The target is a sensory transduction regulator from Oceanirhabdus.

Target sequence: MLENTRKFHAYVVENNIPMNISESLKGYKVFKVPEIQEFNCGARANILVMITDDDLQVEIYLLNLLTVGEGKDKTAIYDYINRLNTQYPLSTFFENEGKINIRCTIPFNNNFDSKIIIDMINYLRQTVDEEYGRLRHLC

Starting binder sequence: MSEELYRLALEYGFSEEEAKEIADNVGIFEFDENFMDKIREFFLTSKDKEEFKRRLEAKAEEKERQLRR

Structure prediction before any mutation:
């Protein structure tokens, strides 16, 4: 287990943060919150934290926030997502296989800090809380 | 570990050790119903366990690439 992965593992254990730990086929270390998370706005998402196999990047995903309904105007959805990504520069909303997701990528050098990862999960939750209603309307 | 993937792998003739490995690594995306629908299709349509495993792993790698793009 590489140093930053080990630090994050110890942090979630020490702070009783429930995460299941596995490895992707590409060798990324995956920390998954086992329960689907419900947000204040009513959105539900699965939370994944992936640490790259070189230990230099952390990728935070809140997945499957919304399903794009059959027959919906994807152009309008993509235009709105583009505006959101401009407005919230620390996050990326994206559509994948009919699902709307949000992501954040954090590069680390010698300054790895597990708390920043947790803080950014909360930042993404707040961003979803602010925008979910309008986005749901388009979906 | 995905319980459904573990059971499917065992039914296809993989050892318990191989089934656990598949369920752990591929099961990361088990919460995604479209992903699991495809896996169930692979179970029904694959010719043998080697093809089933190749399809599982390819689908999991595809999902990971799509998320990281």
């Amino acid at each position: 287990m590489l140093e930053n992965t080990r630090k994050f593992h110890a942090y979630v254990v020490e702070n009783n943060i429930p995460m299941n730990i596995s490895e992707s086929l590409k060798g990324y270390k995956v920390f998954k919150v086992p329960e689907i998370q419900e947000f204040n706005c009513g959105a539900r998402a699965n939370i994944l934290v992936m640490i790259t196999d070189d230990d230099l990047q952390v990728e935070i995903y809140l997945l499957n926030l919304l399903t794009v309904g059959e027959g919906k105007d994807k152009t309008a959805i993509y235009d709105y997502i583009n505006r959101l990504n401009t407005q919230y520069p620390l996050s990326t909303f994206f559509e994948n296989e009919g699902k709307i997701n949000i992501r954040c990528t954090i590069p680390f050098n010698n300054n790895f800090d597990s708390k920043i990862i947790i803080d950014m999960i909360n930042y993404l939750r707040q961003t979803v809380d602010e925008e979910y209603g309008r986005l749901r309307h388009l979906c | 570990m995905s319980e459904e993937l573990y059971r499917l792998a065992l039914e296809y003739g993989f050892s318990e050790e191989e089934a656990k490995e598949i369920a752990d690594n591929v099961g990361i995306f088990e919460f995604d119903e479209n992903f699991m629908d495809k896996i169930r299709e692979f179970f029904l349509t694959s010719k043998d366990k080697e093809e089933f495993k190749r399809r599982l792993e390819a689908k999991a790698e595809e999902k990971e690439r799509q998320l990281r793009r």

All structures and outcomes here come from computational prediction, and real binding may differ.

Q: Does D24Y/E57L/L67F make the predicted binder–target association less stable?

A: Yes, it is predicted to be less stable. The substitutions put greasier side chains on the binder's second helix (position 24) and fourth helix (57 and 67). Neither the start nor the mutant docks reliably, so contacts cannot explain the decline. We keep the starting design.

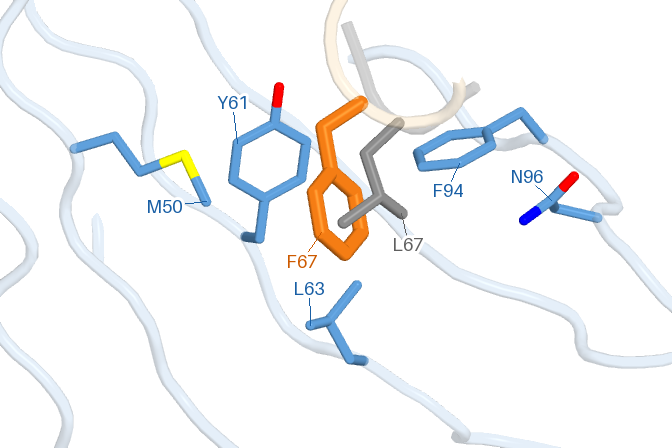
L67F with target Met50, Tyr61, Leu63 and Phe94; close-ups show the old side chain in gray, the new in orange and target residues in blue. Each close-up shows one of several predicted models, with close polar atoms joined by dashes; the text counts only contacts that most of the models share.

Q: Does N25Q/E30D make this a weaker binder in the prediction?

A: No, a stronger one is predicted, and a definite docking arrangement emerges. Binder Gln25, on the second helix, rests against target Leu25, while binder Asp30, in the following loop, forms a salt bridge with target Lys32. One side chain grows and the other shrinks, so reach may matter, though we cannot divide the credit. This becomes the best design so far.

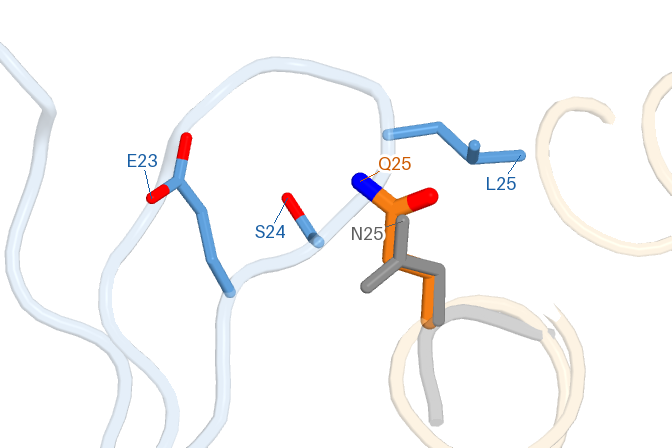
N25Q with target Glu23, Ser24 and Leu25.

Q: Would D32L/R65F tighten or loosen the modelled grip on the target?

A: Loosen it, by prediction. In the binder, loop residue Asp32 hydrogen-bonds to target Asn64, and Arg65 on the fourth helix only grazes target Lys26. Leucine's side chain cannot make that hydrogen bond, which may be why the mutant's placement becomes uncertain. We discard it.

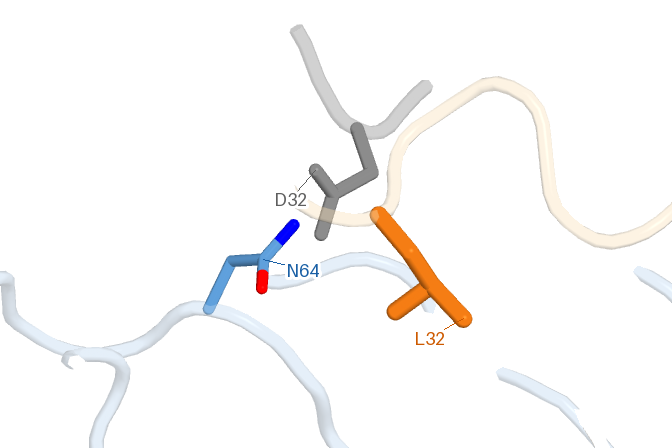
D32L with target Asn64.

Q: So if I introduce K63R/E64M, does predicted binding go down?

A: Yes, it is expected to drop. On the binder's fourth helix, Lys63 has a salt bridge with target Glu97, whereas Arg63 hydrogen-bonds to target Asn96. Binder Met64 trades glutamate's contacts with target Ser24 and Lys26 for nonpolar contact with target Tyr28 and Met50. The lost polar bonds may outweigh that gain, and the pair is dropped.

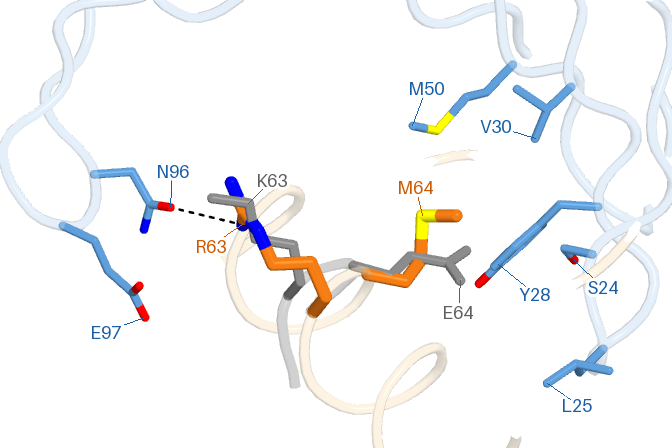
K63R/E64M with target Ser24, Tyr28, Met50, Asn96 and Glu97.

Q: Does D30S/L67V reduce how well the binder is predicted to hold on?

A: No, the computed hold is about the same. Binder Ser30 gives up the salt bridge to target Lys32. Binder Val67 keeps leucine's contact with target Tyr61 and Leu63 but no longer reaches target Phe94. A new contact between binder Phe29 and target Leu63 may compensate. Neither substitution is kept.

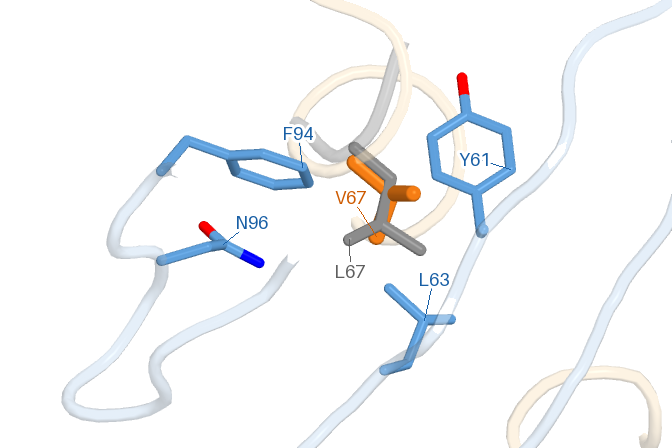
L67V with target Tyr61, Leu63, Phe94 and Asn96.

Q: How would predicted binding shift if the binder took on E64K/R69Y?

A: It would likely weaken sharply, with no dependable docking. Binder Glu64 hydrogen-bonds to target Ser24 and lies against target Lys26, so a lysine here could face charge repulsion. The binder's terminal Arg69 only brushes target Arg103, which tells us little about tyrosine's share. We keep neither.

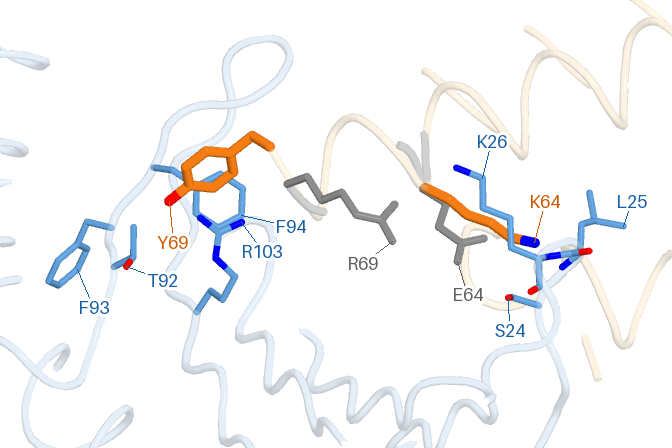
E64K/R69Y overlaid on the earlier design's pose, with target Ser24, Lys26, Phe94 and Arg103.

Q: Does F31M/D32A make the modelled association less stable?

A: Yes, much less stable in the model, which no longer settles on a placement. The binder's loop loses both the Phe31 ring, which lies against target Asn46 and Leu63, and the Asp32 hydrogen bond to target Asn64. Flexible methionine and tiny alanine plausibly anchor it poorly. The mutant is set aside.

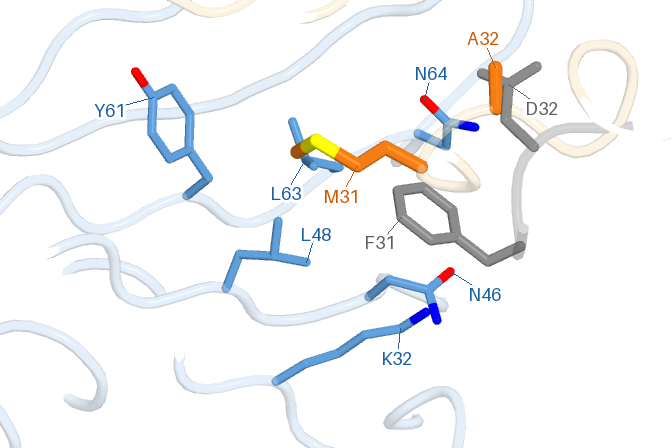
F31M/D32A overlaid on the earlier design's pose, with target Asn46, Leu63 and Asn64.

Q: Does F29L/R68F make for a weaker predicted binder?

A: No, predicted binding is essentially unchanged. Binder loop residue 29 loses its contact with target Met50. Near the end of the fourth helix, binder Arg68 bonds to target Tyr28 and Glu59 but sits close to the like-charged target Lys26. Phenylalanine instead nestles among target Leu48, Met50, Tyr61 and Leu63. Hydrophobic gains may offset the losses, and the best design so far stands.

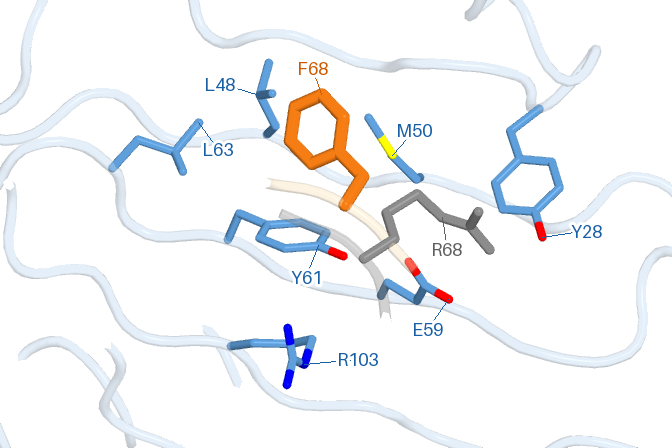
R68F with target Tyr28, Leu48, Met50, Glu59, Tyr61 and Leu63.

Q: Would I28Q/R68Y tighten or loosen the predicted grip?

A: The prediction is a looser grip and an unresolved placement. Binder loop residue Ile28 sits against target Ser24, Val30 and Leu48, a mostly nonpolar patch that may suit glutamine poorly. Binder Tyr68 also forfeits the salt bridge to target Glu59, although the previous mutant tolerated a ring there. Both are dropped.

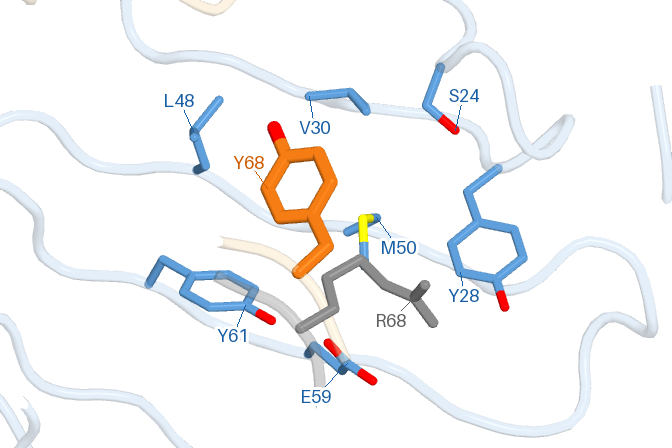
R68Y with target Tyr28, Leu48, Met50, Glu59 and Tyr61.

Q: If I introduce D30N/K63R/E64L, does computed binding go down?

A: Yes, it falls in the prediction, and docking becomes unreliable. All three alter polar contacts: binder Asp30 with target Lys32, binder Lys63 with target Glu97, and binder Glu64 with target Ser24. Serine was tolerated at binder position 30, so suspicion leans toward the helix substitutions. None is retained.

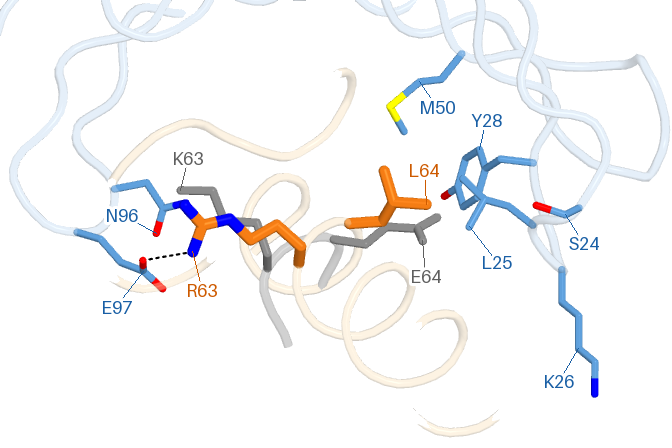
K63R/E64L with target Ser24, Lys26, Tyr28, Met50 and Glu97.

Q: Does F31W/E61M/E64Q reduce the binder's modelled hold?

A: Yes, the predicted hold is greatly reduced, leaving no clear arrangement. Tryptophan may be too bulky where binder Phe31 meets target Asn46 and Leu63. But the fourth helix also loses two charges, binder Glu61 beside target Leu25 and binder Glu64 beside target Lys26, so the cause is open. We discard the mutant.

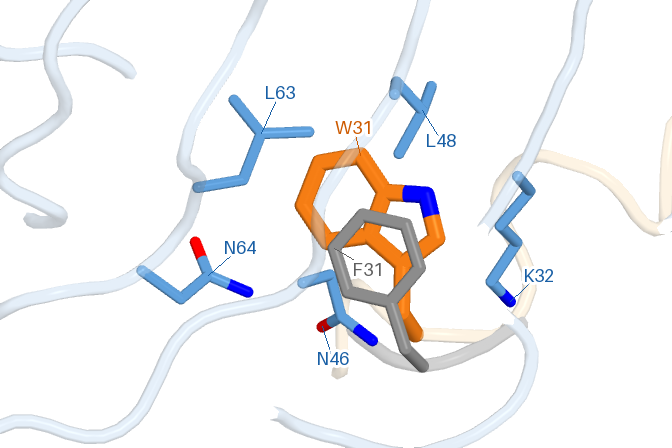
F31W with target Asn46, Leu48, Leu63 and Asn64.

Q: How would binding be expected to shift with N34E/E64Y?

A: It would probably weaken, and the model cannot place this mutant firmly. Binder loop residue Asn34 only skims target Glu97 and Lys99, so a new negative charge could meet either repulsion or attraction. Tyrosine at binder position 64 may fit awkwardly near target Ser24 and Lys26. Neither is kept.

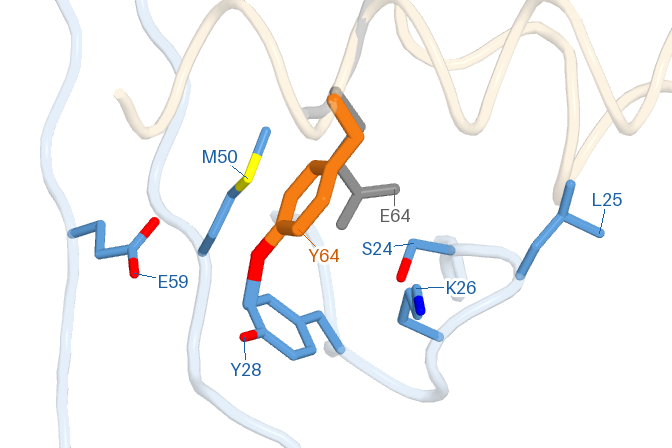
E64Y with target Ser24, Lys26, Tyr28 and Met50.

Q: Does Q25H/E57Y/E64M make the predicted association less stable?

A: No, it is predicted to become more stable. Binder His25 touches target Glu23 as well as Leu25, and binder Tyr57 offers that same leucine a ring in place of an acid. Binder Met64 again leaves target Ser24 and Lys26 for target Tyr28 and Met50. The same methionine lost ground alongside K63R, so its companions seem to matter. All three enter the best design so far.

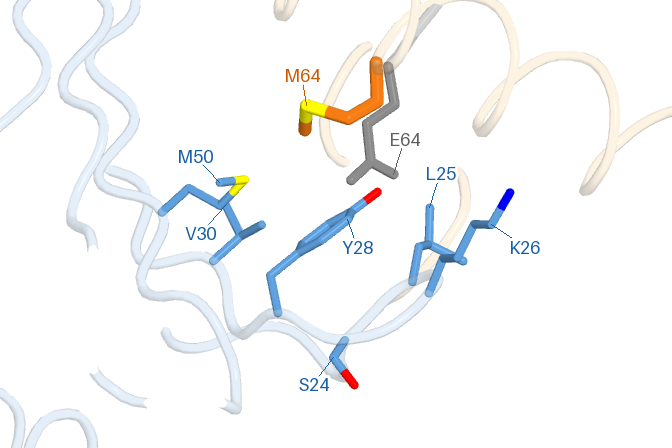
E64M with target Ser24, Lys26, Tyr28 and Met50.

Q: Does K63R/Q66R make this a weaker binder in the model?

A: Yes, predicted binding is far weaker, with no trustworthy docking. Binder Lys63 bonds to target Asn96 and Glu97, while binder Gln66, a helical turn away, scarcely reaches them. Every mutant carrying Arg63 has now fared worse, hinting that lysine's shape matters as well as its charge, though K63R never appears alone. We keep neither.

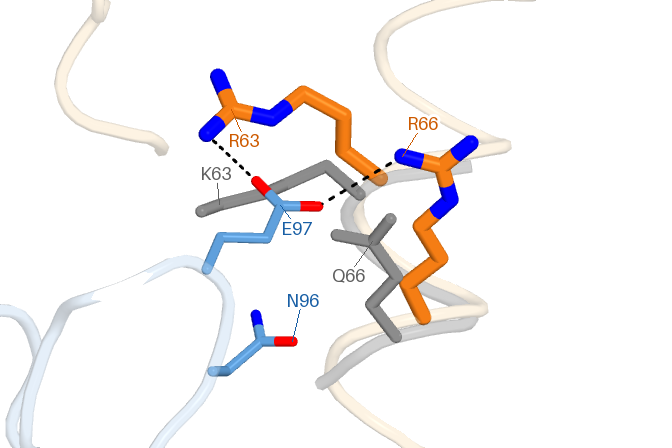
K63R/Q66R with target Asn96 and Glu97.

Q: Would H25N/I28V/M64E tighten or loosen the computed grip?

A: Loosen it greatly, by prediction, and the placement becomes doubtful. Binder positions 25 and 64 revert to their starting residues, giving up histidine against target Glu23 and Leu25 and methionine against target Tyr28 and Met50. Valine also shortens binder Ile28, which touches target Ser22, Val30 and Leu48. Less nonpolar contact is a plausible cause, and the mutant is dropped.

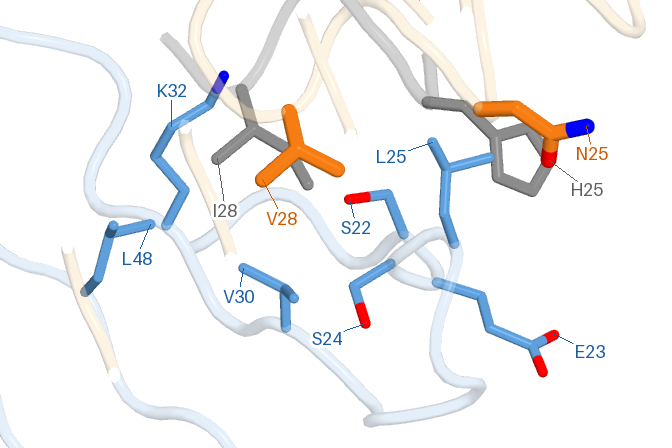
H25N/I28V with target Ser22, Glu23, Leu25, Val30 and Leu48.

Q: So if I introduce H25K/L44K/Q66R, does predicted binding go down?

A: No, it is expected to go up. Binder Arg66 turns glutamine's glancing contact into a salt bridge with target Glu97, this time with binder Lys63 intact. Binder Lys25 stays against target Leu25, and position 44, on the binder's third helix, makes no consistent target contact before or after. The added charge pair is a likely contributor. This is now the best design so far.

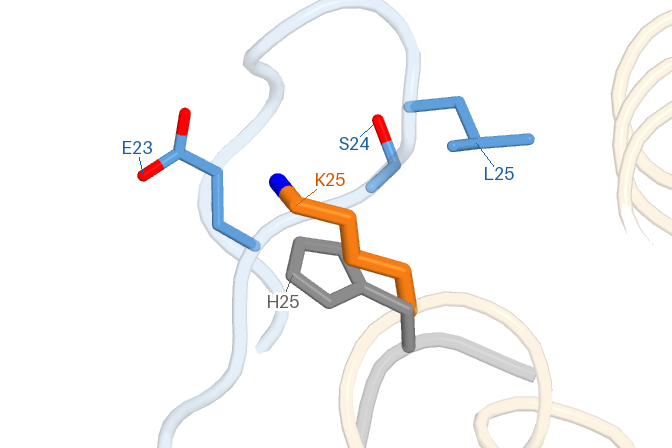
H25K with target Glu23, Ser24 and Leu25.

Q: Does D30E/R68K reduce the predicted hold on the target?

A: Yes, the modelled hold is reduced, even though both salt bridges survive, binder Glu30 with target Lys32 and binder Lys68 with target Glu59. Lysine lacks arginine's hydrogen bond to target Tyr28, and binder Gly27 and Ile28 lose their backbone hydrogen bonds to target Lys32. Preserving charge apparently does not preserve geometry. We keep Asp30 and Arg68 in the binder.

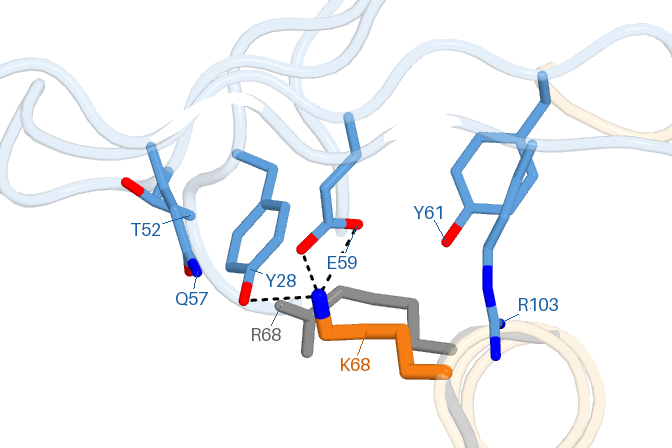
R68K with target Tyr28, Glu59 and Tyr61.

Q: How would modelled binding shift if the binder took on F31Y/A60D/R66Y?

A: It would likely weaken a great deal, with docking left uncertain. Binder Tyr66 cannot form arginine's salt bridge to target Glu97, and binder Asp60 puts a charge where alanine lightly touches target Leu25. Binder Tyr31 adds a hydroxyl near target Asn46 and Leu63. Any of these could contribute, and the mutant is discarded.

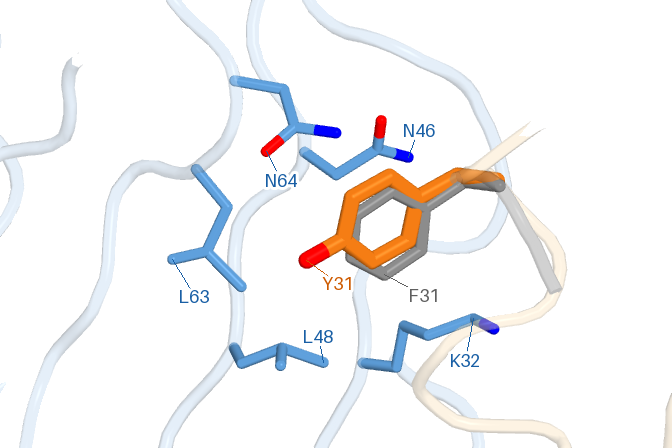
F31Y overlaid on the earlier design's pose, with target Asn46, Leu63 and Asn64.

Q: Does F31Y/D32E make the computed association less stable?

A: No, greater stability is predicted. Binder Tyr31 keeps the ring against target Asn46 and Leu63, suggesting that the previous setback owes more to A60D or R66Y. Binder Glu32 loses the hydrogen bond to target Asn64, so local contacts do not explain the gain. Farther away, binder Lys25 gains a salt bridge with target Glu23, and binder Arg68 reaches target Met50, both of which may help. We keep the pair.

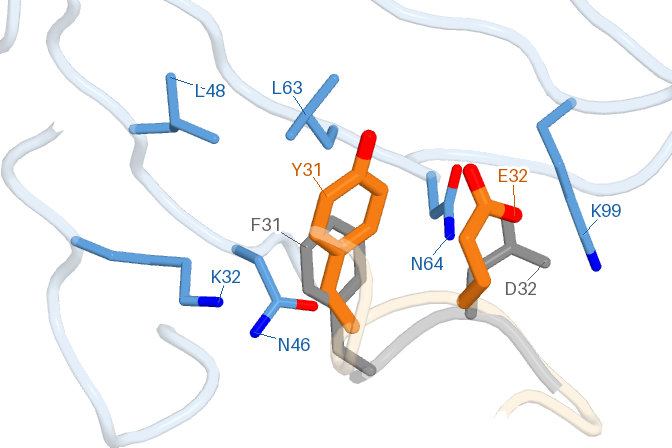
F31Y/D32E with target Asn46, Leu63, Asn64 and Lys99.

The best design overall carries N25K/E30D/F31Y/D32E/L44K/E57Y/E64M/Q66R. It docks confidently in the model and is predicted to bind far better than the start.

Final binder sequence: MSEELYRLALEYGFSEEEAKEIADKVGIFDYEENFMDKIREFFKTSKDKEEFKRRLYAKAEEKMRRLRR

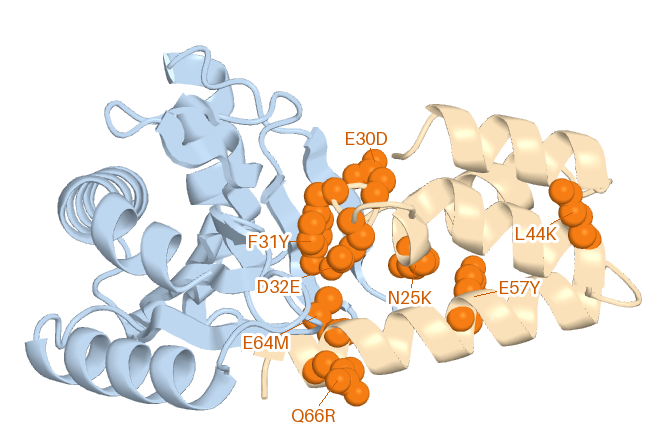
The final complex, with the target in pale blue, the binder in pale orange and side chains that differ from the start as orange spheres.

What does this target want from a binder? The predictions favor nonpolar contact across its strands: binder Ile28 on target Val30, a phenylalanine or tyrosine at binder position 31 on target Asn46 and Leu63, binder Met64 on target Met50, and an aliphatic residue at binder position 67 on target Tyr61. Binder Lys25, Tyr57 and Glu61 gather around target Leu25.

Around these contacts, they favor matched charges: binder Lys25 with target Glu23, binder Asp30 with target Lys32, binder Glu33 with target Lys99, binder Lys63 and Arg66 with target Glu97, and binder Arg68 with target Glu59. They also favor keeping the backbone hydrogen bonds from binder Gly27 and Ile28 to target Lys32.

In the binder, the predictions argue against shrinking Ile28 or making it polar, putting methionine or tryptophan at 31, removing the acid at 32, arginine at 63, lysine at 64, and assuming that like-charged residues are interchangeable. Since substitutions always came in groups, these preferences remain inferences from combinations.